# Shaping a nanobody against a DUF1579 domain-containing protein

Methionine is the signature residue of this site on a DUF1579 domain-containing protein from Bacteroidota. Its flexible, nonpolar side chain recurs across the strands and loops that face the binder, a nanobody. All structures here are modelled, and every statement about binding is a prediction drawn from them, not a measurement.

Target: MKTKTQLLLILLLLSMSRSTFAQNQPSQPDMQAMMANMMPGQVQAMMAKSVGDWKADITMWMDPSQPASKTTAKVRNDMMMDGRYLSTKYTGTMMGKPFEGMGLMAYNNATKMFYSSWVDNMSTGMSQLSGTWKDENKSIELRGVTNDPMSGKDMMMRQVLTFQNDNTQLMEMYMTMNGQEMKTMEIKMTR

Starting nanobody: EVQLVESGGGLVRAGGSLRLSCAASLRTANYGNISLGWFRQDPGKEREFVAAIPYSGDDTSYPDSVKGRFTISKDNARNAVYLQMNNLKPEDTAVYYCAVIYAANSPFNLFAYWGQGTQVTVSS

Predicted structure:
């Protein structure tokens, strides 16, 4: 039974492949568009403007009903894999101990979507956000879900990254808690 | 819900000692990801970190301003946390808050539940 099904699928794939190849050759403009989507483009070039060392001034609303807490960190940004991905490394101090965090950002040229992942030494999980331009070439809006470690329930996250100029950036984080969205963190990046 | 009740504050002369206590009513599915701690705050200022200890561990932490003078300890069976404050200085005068601290899986997202605070006043 599996052997007949596998043979049929292989024959279908071969038939589709040969038929498509024989009848539908891509034009030169179709080939260039496909190649351009695989290569770093204007968005990756924009992301590459962030390469270098930065100071982060961090504001945290640990309790939205209370005044914020502040700290600082050093940040190193690098482009990876022939200019395709932006890596971010934070180092600093959190509650008297060394802090380390790492982020990775991607933009898919074909789908026009941003992706961002984060890990640090304060937890054991990974956050993953995705989204689009909020204001093209000026700000990105990303959304995702994390788990509230106290309740075990999902929390919705919204992050806004604003490229204010070549030497300043603003990152804002919002979380939905008990049906209300609240600002929980802000990072001012300068160099 | 988390409820935290601090006690042991008061008036003390410089060089003296106080021991703060915090009784916590705490239920979570995830005790491995929380810390117990103490913060302090002067009116009109930001809340300042003073001490922390993981719920599931004994690796304490302190800022330089109190290291060597303050000691945090805990009793997980009673959901209690303590702060022994020695060699107190006038600049230690503040409202002291017990805290349960946890991190969301995202950049710099620390959260806390606080008690109502206990006043510590250190006179010269």
């Amino acid at each position: 039974m599996k052997t007949k099904t596998q043979l049929l699928l292989i024959l279908l794939l071969l038939s589709m492949s040969r038929s498509t190849f024989a009848q539908n050759q891509p034009s030169q403009p179709d080939m260039q568009a496909m190649m351009a989507n695989m290569m770093p483009g204007q968005v990756q070039a924009m992301m590459a403007k962030s390469v270098g060392d930065w100071k982060a001034d961090i504001t945290m609303w640990m309790d939205p009903s209370q005044p914020a807490s502040k700290t600082t960190a050093k940040v190193r940004n690098d482009m990876m894999m022939d200019g395709r991905y932006l890596s971010t490394k934070y180092t600093g101090t959190m509650m008297g101990k060394p802090f380390e965090g790492m982020g990775l950002m991607a933009y898919n040229n074909a789908t026009k979507m941003f992706y961002s992942s984060w890990v640090d030494n304060m937890s054991t999980g990974m956050s993953q956000l995705s989204g689009t331009w909020k204001d093209e070439n000026k700000s990105i809006e990303l959304r995702g879900v994390t788990n509230d470690p106290m309740s075990g329930k999902d929390m919705m996250m919204r992050q806004v990254l604003t490229f204010q100029n070549d030497n300043t950036q603003l990152m804002e984080m919002y979380m939905t808690m008990n049906g209300q969205e609240m600002k929980t963190m802000e990072i001012k990046m300068t160099r | 819900e988390v409820q935290l009740v601090e006690s042991g504050g008061g008036l003390v002369r410089a060089g003296g000692s106080l021991r703060l206590s915090c009784a916590a009513s705490l239920r979570t599915a995830n005790y491995g990801n929380i810390s117990l701690g103490w913060f302090r705050q002067d009116p009109g200022k930001e809340r300042e970190f003073v001490a922390a200890i993981p719920y599931s561990g004994d690796d304490t932490s302190y800022p330089d301003s109190v290291k060597g003078r303050f000691t945090i300890s805990k009793d997980n069976a009673r959901n209690a946390v303590y702060l022994q404050m020695n060699n107190l200085k006038p600049e230690d005068t503040a409202v002291y808050y017990c805290a349960v601290i946890y991190a969301a899986n995202s950049p710099f997202n620390l959260f806390a539940y606080w008690g109502q605070g206990t006043q510590v006043t250190v006179s010269s």

Residues are numbered sequentially along each chain, with no antibody scheme. At the start, the binder's CDR3 loop sets Phe108 among the target's nonpolar side chains, while CDR1, CDR2 and the framework add further contacts. Each round makes one or more swaps in the parent, the best design so far, and is judged against it.

Round 1. Tyr102→Gly + Pro107→His, both in CDR3, leaves predicted affinity about the same. Glycine gives up most of the tyrosine's contact with the target's Pro149 and Met150. Histidine keeps the proline's contact with target Trp118 and also reaches Met171 and Met173. A loss and a gain may be cancelling, but the pair cannot be separated, and the parent stays.

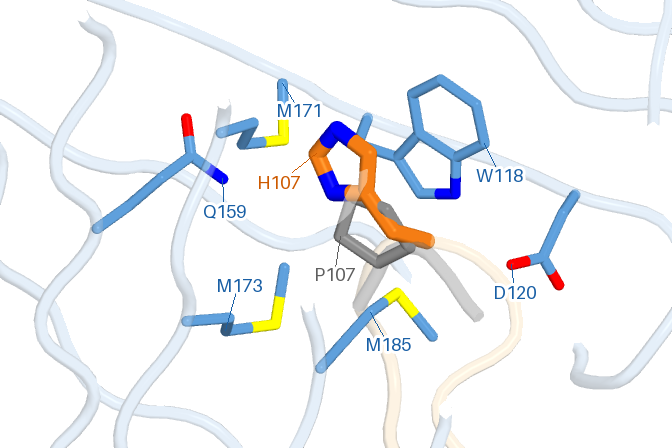
Pro107→His near Trp118, Met171 and Met173, with the old side chain gray, the new one orange and target residues blue. Each close-up shows one of several predicted models, with close polar atoms joined by dashes; the text goes by what most predictions agree on, which may be fewer bonds.

Round 2. Ser106→Gly in CDR3 outperforms the parent in silico. The serine only grazes the target, near Trp118, Ser127 and several methionines, and glycine makes little contact either. The binder's neighboring Pro107, however, now meets target Met173 and Met185. Removing the side chain plausibly gives the loop the room or backbone freedom to settle. Gly106 is carried forward.

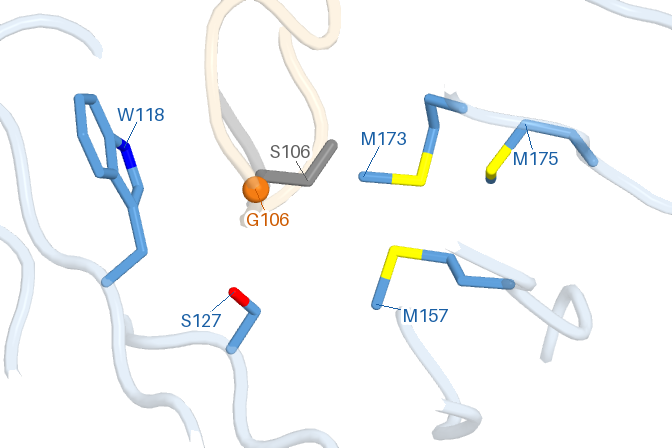
Ser106→Gly beside the target's Trp118, Ser127, Met157, Met173 and Met175.

Round 3. With Ile34→Thr in CDR1, the model sees no real change in binding. Threonine rests against target Met150, which isoleucine only brushed, but the binder's Ala29 loses its backbone hydrogen bond to that same methionine. This looks like an even trade, and the swap is set aside.

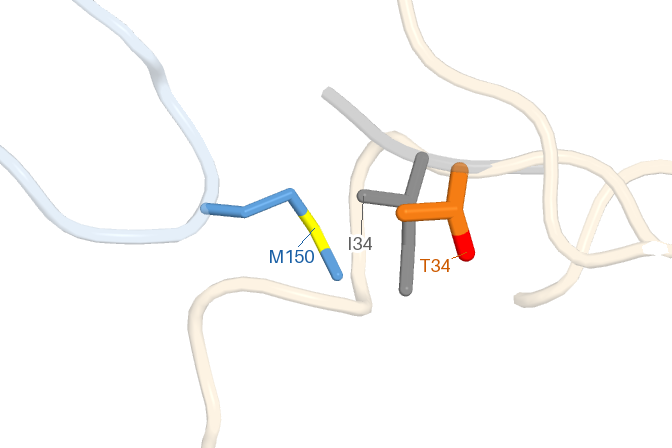
Ile34→Thr next to the target's Met150.

Round 4. Tyr102→Arg is expected to enhance affinity. Like the tyrosine, this CDR3 arginine lies along the target's Pro149 and Met150, and it adds a salt bridge with Asp148. Arginine seems well matched to this stretch, offering a hydrocarbon stem to the nonpolar residues and a positive tip to the acid beside them. The design becomes the parent.

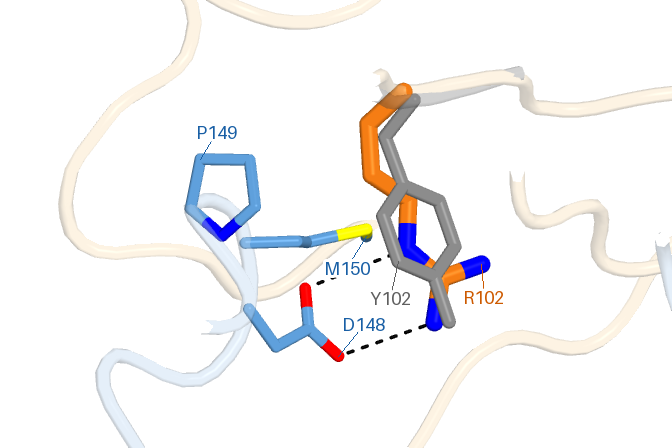
Tyr102→Arg with the target's Asp148, Pro149 and Met150.

Round 5. Ala29→Val + Phe108→Trp is expected to give a weaker binder. In CDR1, valine gains a backbone hydrogen bond to target Met150 and touches Ser151. In CDR3, tryptophan stays among the target's Ile58, Met60, Tyr90, Met94 and Phe99, but exchanges Ile187 for Thr71 and Ala73. The larger ring may fit this hydrophobic cluster less well, although neither swap is tested alone. Both are dropped.

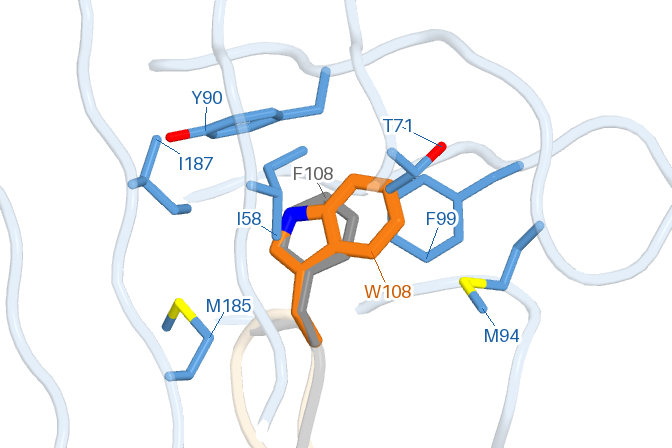
Phe108→Trp among the target's Ile58, Thr71, Tyr90, Met94, Phe99 and Ile187.

Round 6. Pro107→Gln makes the nanobody far less likely to bind, by the model. The CDR3 proline sits against the target's Trp118, Met171, Met173 and Met185, whereas glutamine only skims the surface. The binder's Gly106 finds new hydrogen bonds to target Ser123 and Ser127, which suggests that the loop rearranges. They apparently cannot replace a rigid ring seated on a nonpolar patch, and proline stays.

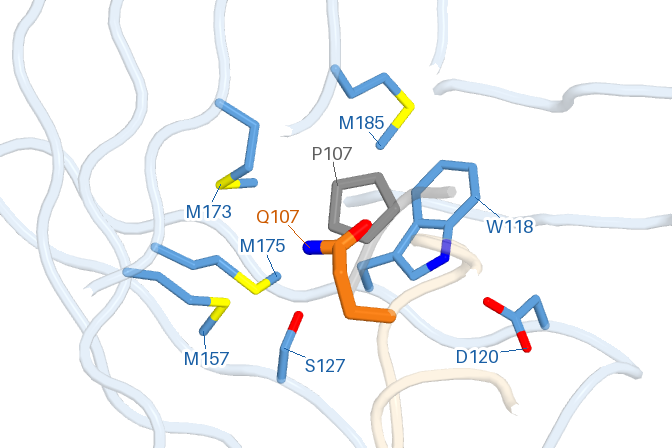
Pro107→Gln near the target's Trp118, Ser127, Met173 and Met185, with the old binder superimposed on the new pose.

Round 7. Pro107→Ile underperforms in silico. Isoleucine holds on to the target's Trp118 and Met173 and adds Thr146, but lets go of Met171 and Met185. The binder's Asn105 also loses its hydrogen bond to target Ser123. The penalty is smaller than with glutamine, so nonpolar character probably supplies part of what proline offers, and ring shape the rest. The parent is unchanged.

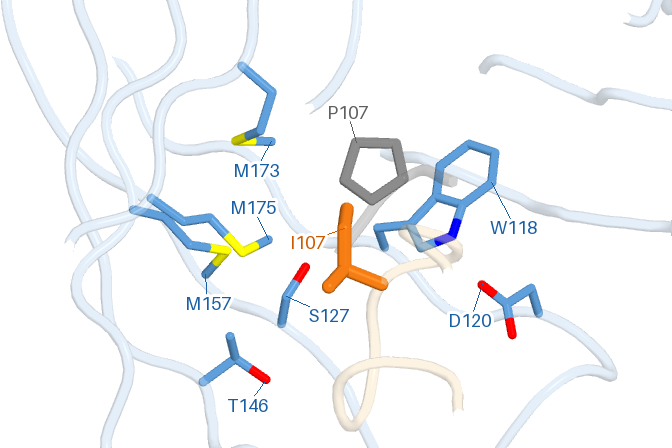
Pro107→Ile near the target's Trp118, Thr146 and Met173, with the old binder overlaid on the new pose.

Round 8. Ile101→Val + Asn105→Asp, both in CDR3, performs on a par with the parent in silico. The shorter valine keeps target Met95 but no longer reaches Met62. Aspartate, shaped much like asparagine, preserves the hydrogen bonds to the target's Ser123, Gly125 and Thr146 and adds a bond to the Met126 backbone. These conservative swaps are tolerated together, but are not adopted.

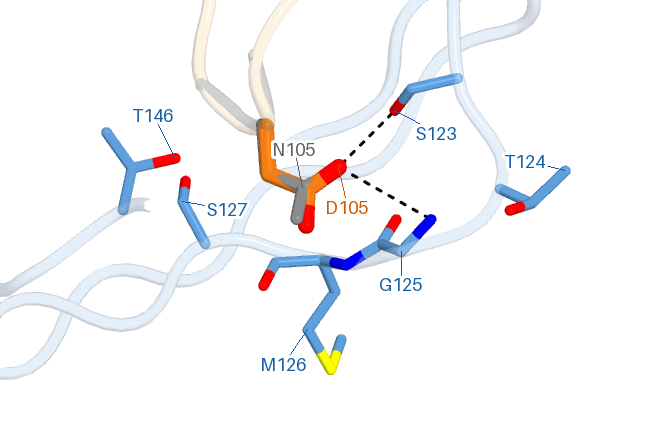
Asn105→Asp beside the target's Ser123, Gly125, Met126 and Thr146.

Round 9. Phe111→Asn is expected to reduce affinity sharply. The CDR3 phenylalanine leans on the target's Met155 and Met175, and asparagine abandons both for a hydrogen bond to the Met62 backbone. Framework contacts with target Gln66, Pro67 and Ala68 fall away too. A small amide is probably a poor substitute for a hydrophobic partner to these methionines, and the swap is discarded.

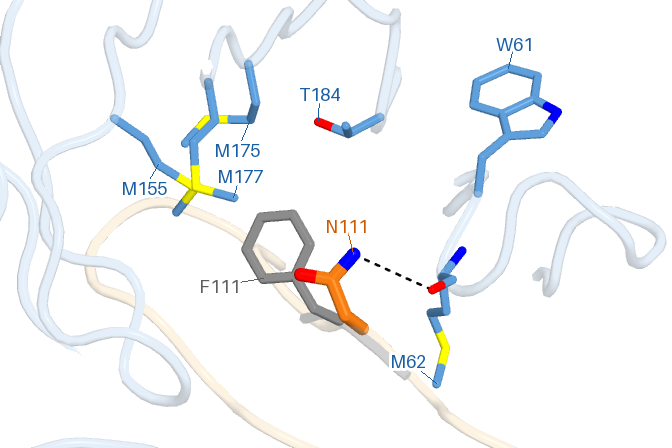
Phe111→Asn with the target's Met62, Met155 and Met175.

Round 10. After Thr28→Val in CDR1, the design is less likely to bind, by the model. Valine is about the size of threonine and still touches target Met150, but has no hydroxyl to bond with that residue's backbone. The binder's Ala29 and Asn30 gain backbone hydrogen bonds nearby, while some framework contacts are lost. The hydroxyl may help position CDR1, and threonine is retained.

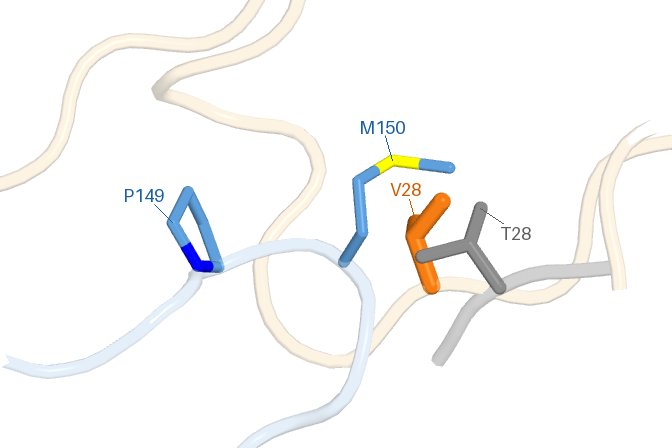
Thr28→Val beside the target's Pro149 and Met150.

Round 11. Asn105→Tyr underperforms by a wide margin in silico. Tyrosine still touches the target's Gly125 and Ser127, but loses the asparagine's hydrogen bonds to Ser123 and Gly125 and its contact with Met126. In the framework, the binder's Arg47 releases target Pro67, Ala68 and Ser69. A bulky ring so close to the target's backbone may push the nanobody out of place. The parent stands.

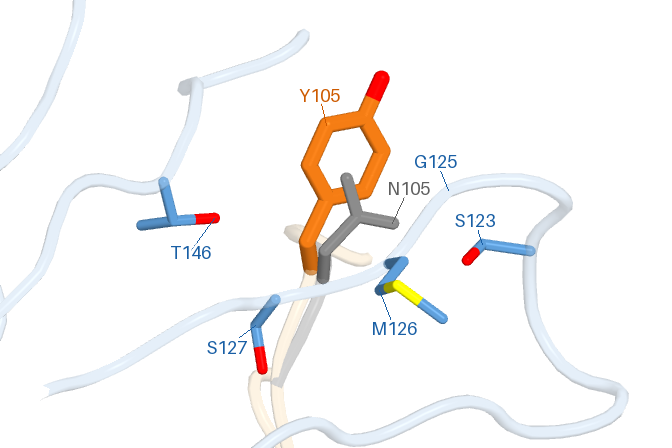
Asn105→Tyr with the target's Ser123, Gly125, Met126 and Ser127.

Round 12. Arg102→Lys + Gly106→Leu is expected to yield a much weaker binder. Lysine reproduces the arginine's salt bridge with target Asp148 and its contacts with Pro149 and Met150. Leucine presses into target Met157, Met173 and Met175, while framework contacts with Met62, Pro67 and Ala68 disappear. Crowding at position 106 would agree with round 2, though the lysine cannot be cleared. Neither swap is kept.

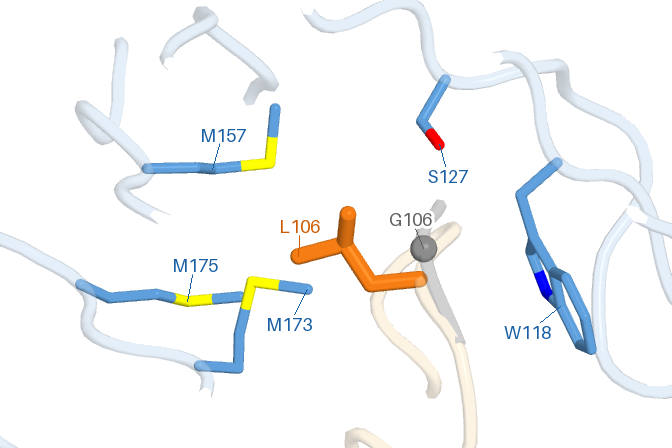
Gly106→Leu among the target's Trp118, Met157, Met173 and Met175.

Round 13. Ser61→Val in CDR2 is expected to cause a large drop in affinity. Valine remains against the target's Gly96 and Lys97 but cannot make the serine's hydrogen bond to the Met95 backbone. The framework again loses target Met62, Pro67 and Ala68. A small hydroxyl probably suits this exposed backbone better than a branched hydrocarbon does, so serine remains.

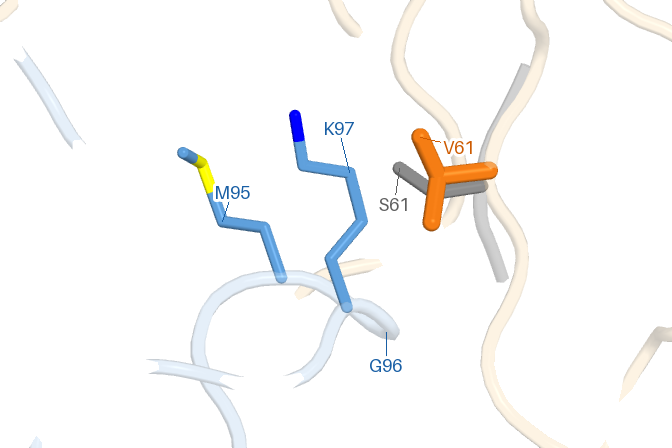
Ser61→Val against the target's Met95, Gly96 and Lys97.

Round 14. Asn105→Ser + Phe111→Leu is expected to produce a stronger binder. Serine stays against the target's Gly125, Met126 and Ser127, trading hydrogen bonds with Ser123 and Gly125 for a side-chain bond to Thr146. Leucine keeps target Met155 and exchanges Met175 for Asp148, and the binder's Gly106 backbone now bonds to target Trp118. The credit cannot be divided, but since serine also lacks the bonds that tyrosine lost, bulk looks the likelier problem in round 11. Both swaps enter the parent.

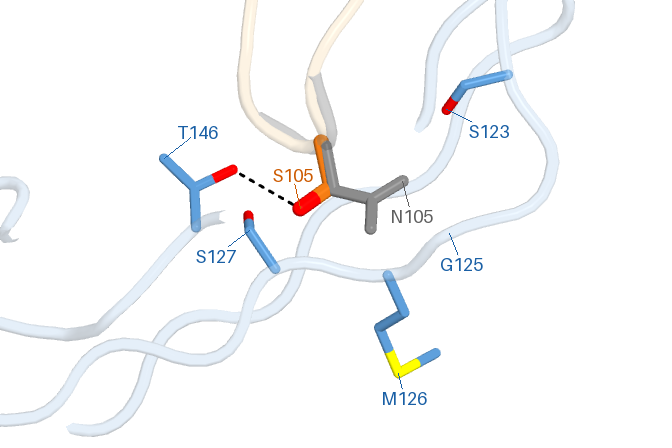
Asn105→Ser beside the target's Gly125, Met126, Ser127 and Thr146.

Round 15. Pro107→Glu falls far below the new parent in silico. Glutamate leaves the target's Trp118 and Met171 to touch Met157 and hydrogen-bond with Ser127, and the bond from the binder's Gly106 to Trp118 breaks. Placing a charge among methionines is probably costly. As with glutamine, the large predicted loss accompanies lost side-chain contact with Trp118, which histidine and isoleucine both preserved. Proline is kept.

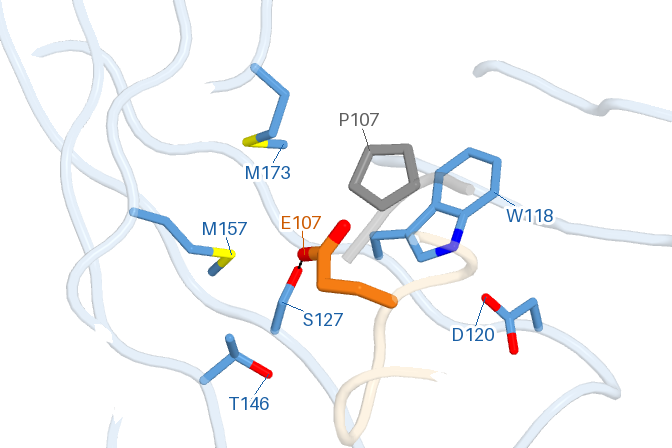
Pro107→Glu near the target's Trp118, Ser127 and Met157, with the old binder aligned to the new pose.

Round 16. Arg102→Phe leaves the design much less likely to bind, by the model. Phenylalanine touches the target's Thr146, Pro149 and Met155, but loses Met150 and the salt bridge with Asp148. The pose shifts, and the binder's Thr28 loses its hydrogen bond to the target's Met150 backbone. Arginine may help hold the nanobody in register, although the missing charge is unlikely to explain everything, since earlier designs managed with tyrosine. Arginine stays.

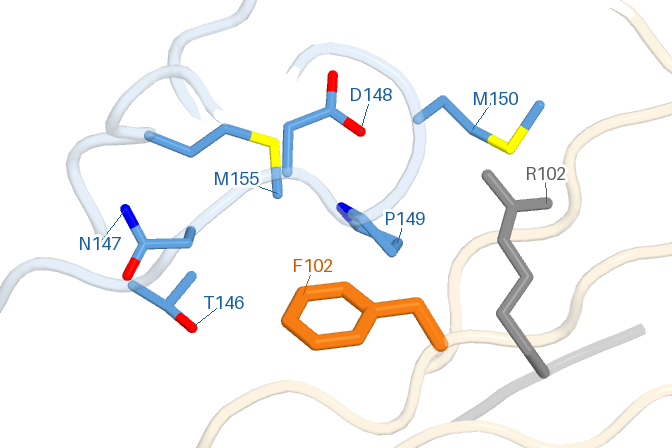
Arg102→Phe with the target's Thr146, Asp148, Pro149, Met150 and Met155.

The best design overall comes from round 14 and carries Tyr102→Arg + Asn105→Ser + Ser106→Gly + Phe111→Leu, all in CDR3. It far outperforms the starting nanobody in silico, and its interface is modelled with confidence.

Final nanobody: EVQLVESGGGLVRAGGSLRLSCAASLRTANYGNISLGWFRQDPGKEREFVAAIPYSGDDTSYPDSVKGRFTISKDNARNAVYLQMNNLKPEDTAVYYCAVIRAASGPFNLLAYWGQGTQVTVSS

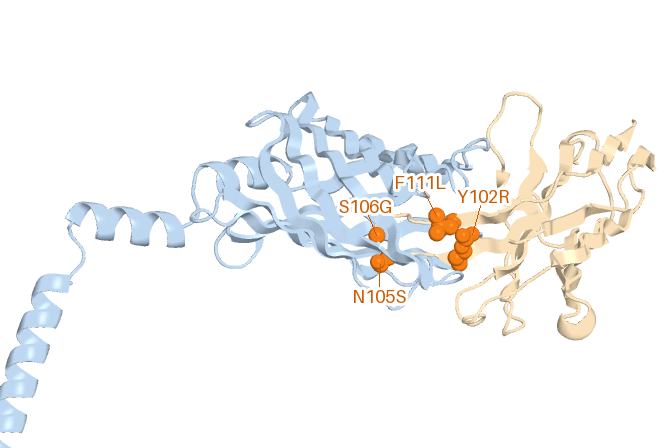
The final complex, with the target pale blue, the binder pale orange and side chains that differ from the start as orange spheres.

Against this target, the predictions favor a CDR3 with a well-fitted hydrophobic core. In the binder, that means Pro107 on the target's Trp118 and Met171, Phe108 in the cluster around Ile58, Tyr90 and Phe99, Leu110 against Met60, Met62 and Met94, and a nonpolar residue at 111 beside Met155. Just before this core, they favor a compact polar residue at 105 and glycine at 106.

Around the core, the model prefers specific polar partners: the binder's Arg102 for target Asp148, and the hydroxyls of its Thr28 and Ser61 for the backbones of target Met150 and Met95. Salt bridges from the binder's Glu46 to target Lys70 and from its Asp59 to target Lys97 are present in both the starting and final designs, though never tested directly.

The predictions argue against glutamine, glutamate or isoleucine at binder position 107, asparagine at 111, a large ring at 105, phenylalanine at 102 and valine at 28 or 61. Extra bulk at 106 or 108 is also suspect, on the weaker evidence of paired swaps. A new hydrogen bond or methionine contact is no guarantee of better predicted binding, especially when the rest of the nanobody gives up contacts along the way.